Mutations in a nanobody designed against the QsdR TetR regulatory protein

The starting design is a 121-residue nanobody modelled against a largely helical surface of the QsdR TetR regulatory C-terminal domain-containing protein from Actinomycetota. All structures and effects on binding described here come from computational prediction of the interface, not from measurement.

Target sequence: MPAAPRHTAATPHRDAAPASSGREAAFRLARRQFREGTRIEMQALANELGVSRMTLNRWVGSRDRLLGEVNWSLAKPTLDLCRRKAATSGIDAVAQTLEGFIATVLDAPFMRTFLRQEGEIALRILTTRSSELQHNFIAYVTDLLREELPDPPGGLPLEDLAYLVVRIAESFCYVDMITGGEPDATKVGAAIRRLLS

Starting nanobody sequence: QVQLQESGGGLVQPGGSLRLSCAASGFTFSFYWMSWVRQAPGEGREWVSTIGRSGKLLYYADSVEGRFTIARDNVKNTLYLLMDSLKSDDTAVYYCARTYDMIIQEEDEYWGQGTQVTVSS

Structure prediction before any mutation:
Amino acid sequence: MPAAPRHTAATPHRDAAPASSGREAAFRLARRQFREGTRIEMQALANELGVSRMTLNRWVGSRDRLLGEVNWSLAKPTLDLCRRKAATSGIDAVAQTLEGFIATVLDAPFMRTFLRQEGEIALRILTTRSSELQHNFIAYVTDLLREELPDPPGGLPLEDLAYLVVRIAESFCYVDMITGGEPDATKVGAAIRRLLS
Amino acid sequence: QVQLQESGGGLVQPGGSLRLSCAASGFTFSFYWMSWVRQAPGEGREWVSTIGRSGKLLYYADSVEGRFTIARDNVKNTLYLLMDSLKSDDTAVYYCARTYDMIIQEEDEYWGQGTQVTVSS
Repeated sequence: MPAAPRHTAATPHRDAAPASSGREAAFRLARRQFREGTRIEMQALANELGVSRMTLNRWVGSRDRLLGEVNWSLAKPTLDLCRRKAATSGIDAVAQTLEGFIATVLDAPFMRTFLRQEGEIALRILTTRSSELQHNFIAYVTDLLREELPDPPGGLPLEDLAYLVVRIAESFCYVDMITGGEPDATKVGAAIRRLLS
Repeated sequence: QVQLQESGGGLVQPGGSLRLSCAASGFTFSFYWMSWVRQAPGEGREWVSTIGRSGKLLYYADSVEGRFTIARDNVKNTLYLLMDSLKSDDTAVYYCARTYDMIIQEEDEYWGQGTQVTVSS
């Protein structure tokens, strides 16, 4: 028995924009499965959608790209909320935003499951060019730095500084897979403050 | 089966306080984030607050920040919302939800039956 109200059973029969509705349905299904801790299997996803694996790949690309997009769809709103919660400005706002974001990631059950189940494949998806996630994250942080540090210290273009901030966040988020250390969001904030000061 | 049952709603005057509870069963409570969502008559659902698994990560909508406090007891499998300084705009059915992160996706979450909060003079 459903325990709560949800979207009504009388939805429109199709949320069918032509090709984009198929892609959107695939994306939403993958995101639901990911958030539930289910490992995404592309053939199974295609089967559930009633399409071929080739059609699914045409809609969403590789598994890496799909999971990167799923991860970013969850990360961006979280970053936005952490950014609004940061009551300070400047360096402290940047550090608090990233520290809060990494603390949230480390506490999310689907992220713990994803990292445990996928291991190095998760690192490939989250931190390399195999998906758009790294690019989107760097772009987000570049915008955050532009807002909070209107006169940044010289020596590096803003996007390169954003890249270092992202790498600091990732280094302490995924440290257990890299060196065996314990992930630690507070070290993210501390290191960012040091970098930007 | 996942079950969430809200309680503690009622009629209260502006400026008053209420404490909502949500009893959870059918899943490992401490493994999940929990949220409060509300729905006023004729309105869409509005996210109110979210709490992380350990109870240390707390998030609030701008409309309730400073007035509401979310908490959880992982021993009793219970979620709470302490509502202070209530306004007429807080009148709604309040739902607890099992969620996966701080941002709620309505189609992907489990919800309780709701408890009515009415703020009127």

Residues are numbered sequentially along each chain, not by an antibody scheme. Binder W33 in CDR1 and R53 and L57 in CDR2 gather around target D107, while binder W47, Y59 and M102 rest against target L81. In CDR3, Y100 and D101 meet target F110, and the acidic D101, D108 and E109 pair with target R35. Each mutant is compared with the parent sequence, the best design up to that point.

W33Q, in CDR1, is predicted to diminish binding greatly. The tryptophan lies against target T104, D107 and P109 and hydrogen-bonds to both the side chain and backbone of D107. The mutant cannot be placed reliably on the target. Glutamine can still form hydrogen bonds, so the broad indole ring is probably what is missed.

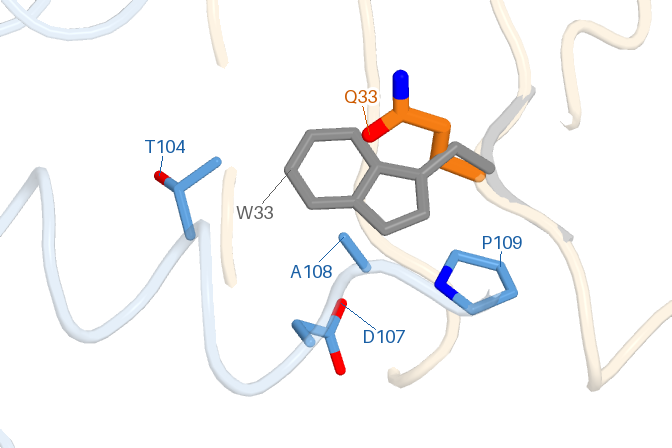
W33Q overlaid on the parent pose, with the old side chain gray, the new one orange and target T104, D107, A108 and P109 blue. Each close-up shows one of several predicted models, with close polar atoms joined by dashes; only those that persist from model to model count as bonds in the text.

With L57W, in CDR2, computed binding goes down sharply. Leucine fits against target A103 and D107, whereas the mutant has no dependable binding geometry. The much larger ring may not fit beside this helix.

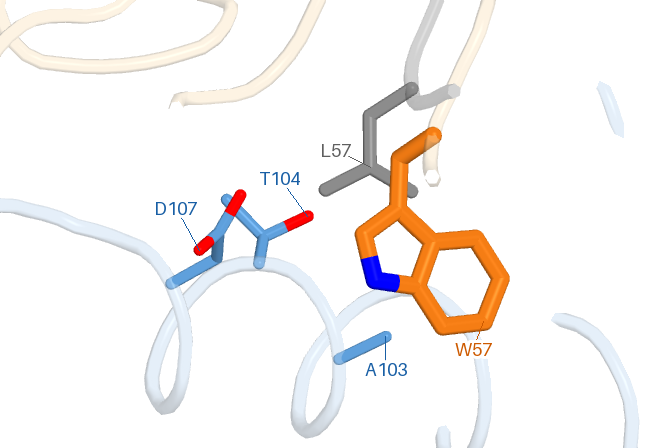
L57W beside target A103, T104 and D107.

The CDR3 mutation M102S is computed to be highly unfavorable. Methionine covers target T78 and L81, and with serine the arrangement of the complex becomes uncertain. A small polar side chain probably leaves their nonpolar surfaces uncovered.

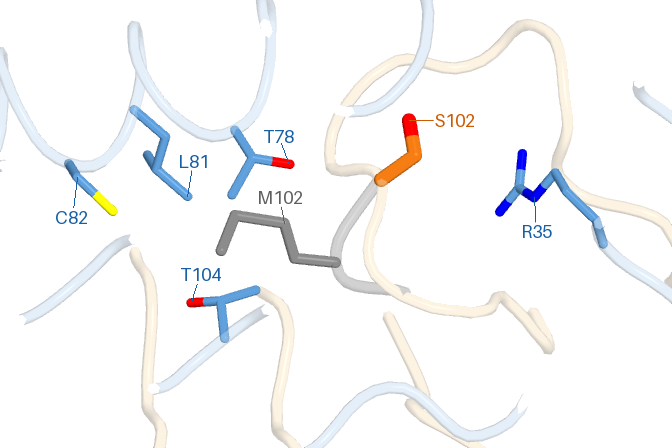
M102S with target R35, T78, L81, C82 and T104.

Y100K, also in CDR3, is expected to reduce affinity. The tyrosine rests on target R35, E36 and F110, and no trustworthy pose emerges for its replacement. Lysine could in principle pair with E36, but it lacks an aromatic face and would bring positive charge near R35, either of which may explain the loss.

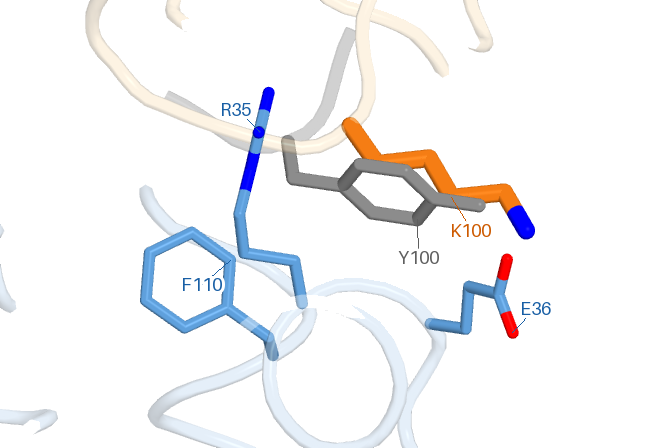
Y100K near target R35, E36 and F110.

E106P, further along CDR3, is predicted to boost binding greatly, and this mutant becomes the parent sequence. Neither glutamate nor proline touches the target consistently, and binder W33 and R53 lose their packing against target P109, so the contacts do not explain the gain. Proline restricts the backbone and may hold the loop in a shape suited to binding.

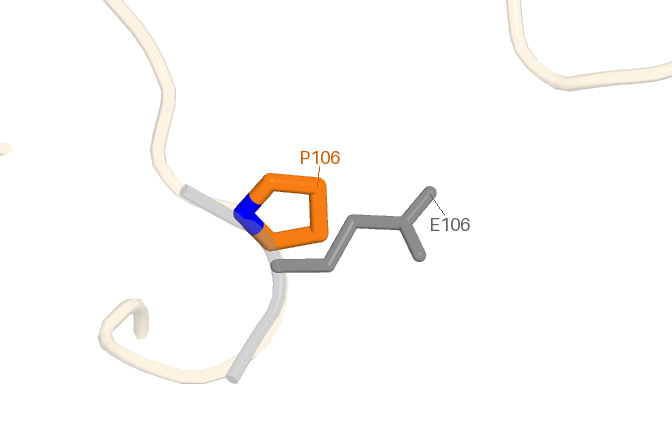
E106P, with no target residue close enough to be drawn.

The neighboring mutation Q105D is computed to be unfavorable. Glutamine hydrogen-bonds to target R31 and leans on R35. Aspartate forms a salt bridge with R31 instead, but the R35 contact disappears and the nanobody shifts. The new charge pair apparently does not make up for the longer reach of glutamine.

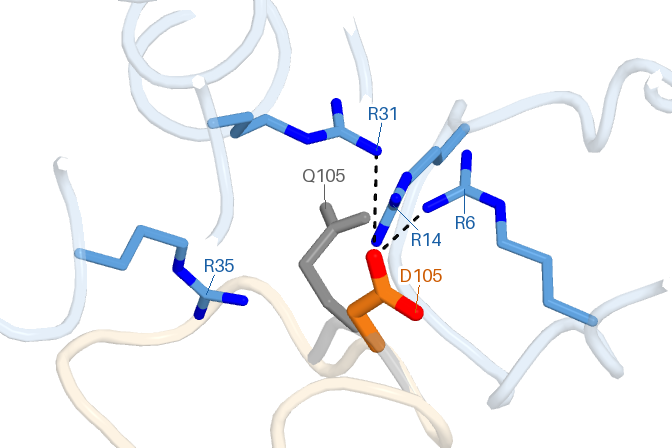
Q105D, with the parent overlaid on the mutant pose, near target R6, R14, R31 and R35.

For D101Y, in CDR3, computed binding goes down steeply. The aspartate forms a salt bridge with target R35 and contacts F110, while the tyrosine mutant finds no convincing position on the target. Loss of the charge pair is a likely cause, perhaps compounded by the bulk of the ring.

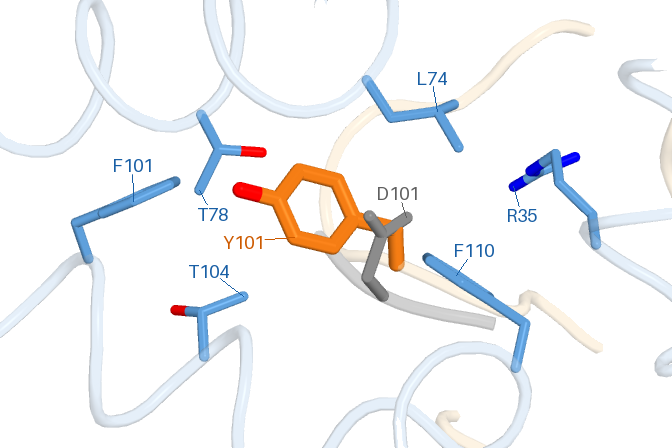
D101Y overlaid on the parent pose, among target R35, L74, T78, F101, T104 and F110.

E109T, near the end of CDR3, leaves predicted binding essentially unchanged and is not carried forward. The glutamate's salt bridge to target R35 is lost, threonine makes no lasting contact, and binder D108 no longer packs against target R32. This bridge seems dispensable, possibly because binder D101 also pairs with R35.

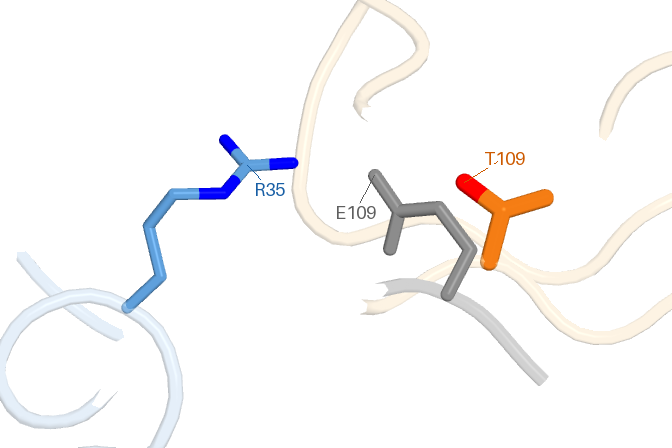
E109T beside target R35.

Back in CDR2, L57K is expected to reduce affinity severely. The leucine contacts with target A103 and D107 give way to a poorly defined complex, even though D107 offers lysine an opposite charge. Together with the tryptophan result, this suggests that the site needs a nonpolar side chain of moderate size.

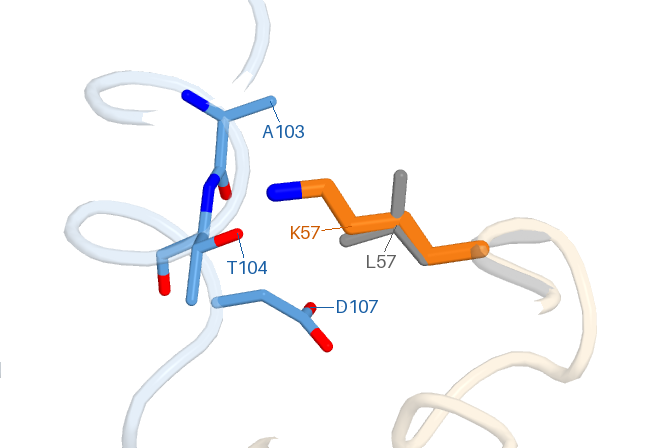
L57K overlaid on the parent pose, with target A103, T104 and D107.

Y59F, also in CDR2, is computed to be roughly neutral, so the parent sequence keeps tyrosine. Removing the hydroxyl eliminates a hydrogen bond to target T104, and the phenylalanine ring settles against K85 and T104. Ring packing appears able to stand in for that bond.

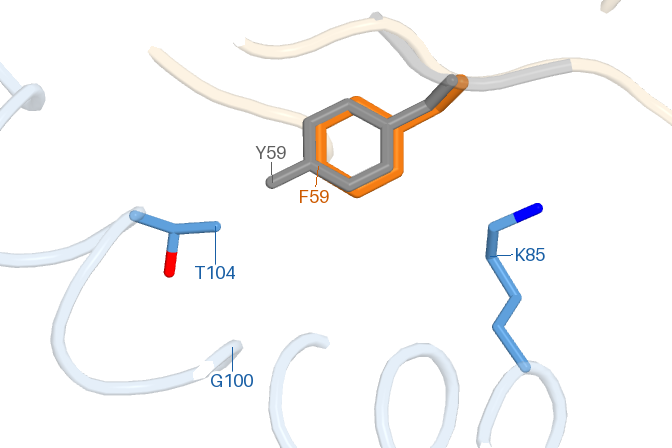
Y59F near target K85, G100 and T104.

With W33T, in CDR1, computed binding goes down by a wide margin. In the parent sequence, tryptophan covers target T104 and D107 and hydrogen-bonds to the latter, but the mutant's placement is unresolved. As with glutamine, a smaller polar residue seems unable to replace a ring that supplies both surface and hydrogen bonding.

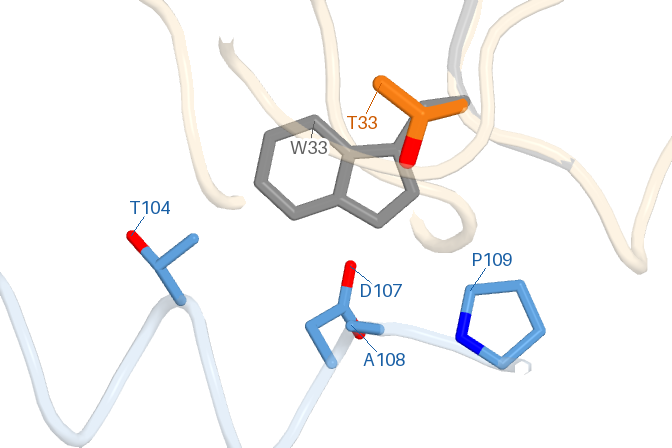
W33T overlaid on the parent pose, beside target T104, D107, A108 and P109.

M102V, in CDR3, is expected to enhance affinity and joins E106P in the parent sequence. Valine keeps methionine's contacts with target T78 and L81 but gives up T104. Binder Y59 now packs against T104 instead of hydrogen-bonding to it, and binder T99 gains a hydrogen bond to target R35. Unlike serine, valine preserves a nonpolar surface, and its compactness may let nearby residues settle better.

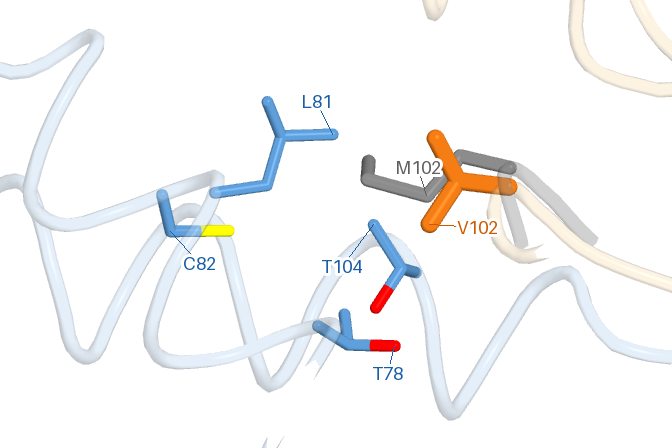
M102V with target T78, L81, C82 and T104.

The CDR3 mutation D108I is predicted to diminish binding drastically. In the parent sequence, aspartate lies against target R32, whereas isoleucine has no persistent partner. The bond from binder T99 to target R35 and a salt bridge from binder D62 to target K85 also vanish, and binder Y59 reverts from packing to hydrogen bonding at target T104. A hydrophobic residue probably suits this arginine-rich patch poorly, with effects that spread across the interface.

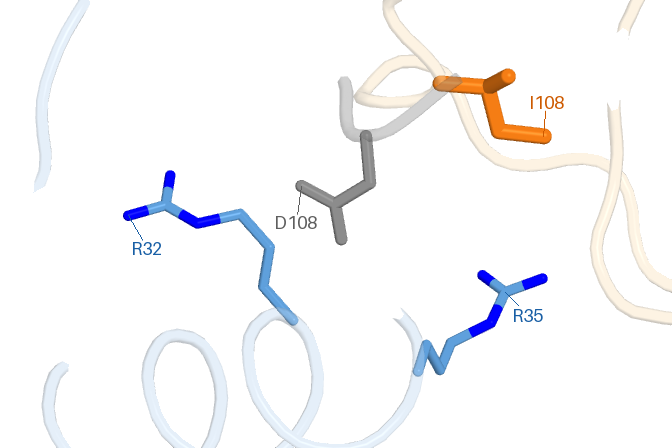
D108I near target R32 and R35.

L57T, in CDR2, is computed to be strongly unfavorable. Where leucine sits against target A103 and D107, threonine only grazes T104 and D107. Binder W33 loses a hydrogen bond to D107, and the backbone of binder Y60 loses one to target K85. Binder Y59 trades packing on target T104 for a hydrogen bond and gains contact with C82. Threonine is presumably too short and polar to fill leucine's place.

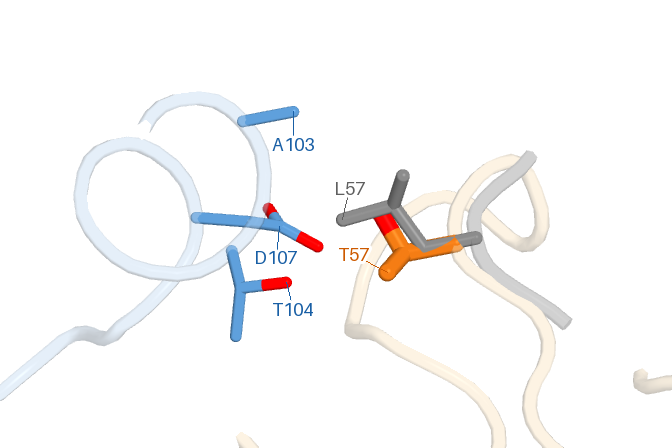
L57T beside target A103, T104 and D107.

With D101V, in CDR3, computed binding goes down. Valine touches target T104 in place of aspartate's salt bridge to R35 and contact with F110, and the nanobody moves. Binder I104 reaches target L74 and binder Y59 rearranges against target K85 and T104, but binder Y60 and D62 release K85. As with tyrosine, the missing negative charge is a plausible cause.

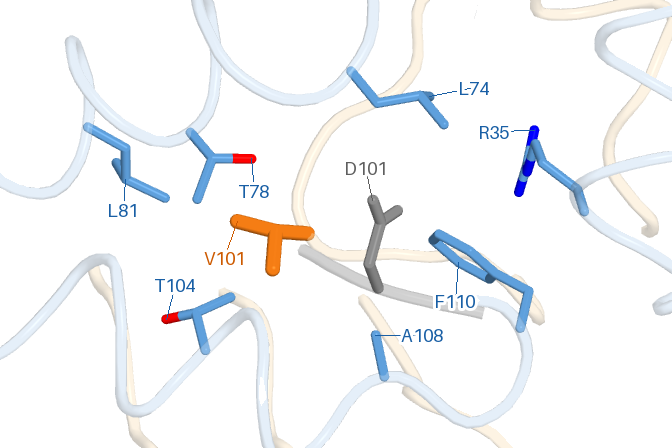
D101V among target R35, L74, T78, L81, T104, A108 and F110.

The best design in the series carries E106P and M102V. Its interface is modelled with confidence, and it is predicted to bind far better than the starting design.

Final nanobody sequence: QVQLQESGGGLVQPGGSLRLSCAASGFTFSFYWMSWVRQAPGEGREWVSTIGRSGKLLYYADSVEGRFTIARDNVKNTLYLLMDSLKSDDTAVYYCARTYDVIIQPEDEYWGQGTQVTVSS

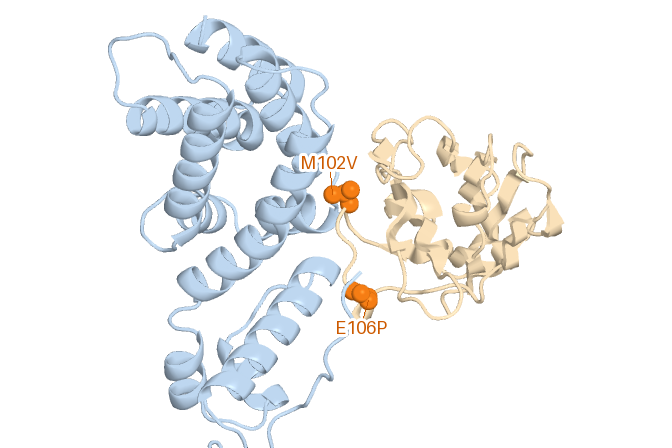
The final complex, with the target pale blue, the binder pale orange and the side chains changed by E106P and M102V as orange spheres.

Against this target, the predictions favor a binder that surrounds target D107 with tryptophan at 33, leucine at 57 and the salt-bridging R53, which is untested. Target T78 and L81 call for a nonpolar residue at binder position 102, with valine preferred to methionine. The basic patch of target R31, R32 and R35 is best met by tyrosine at 100, aspartates at 101 and 108, and glutamine at 105, while framework Y60, D62 and E65 engage target K85. Proline is favored at binder position 106 despite making no steady contact, and phenylalanine at 59 or threonine at 109 is tolerated. The predictions argue against small polar residues at 33 or 102, bulky, charged or short polar replacements at 57, lysine at 100 and uncharged replacements at 101 or 108. They also caution against adding charge simply because an opposite charge lies nearby, as Q105D and L57K illustrate.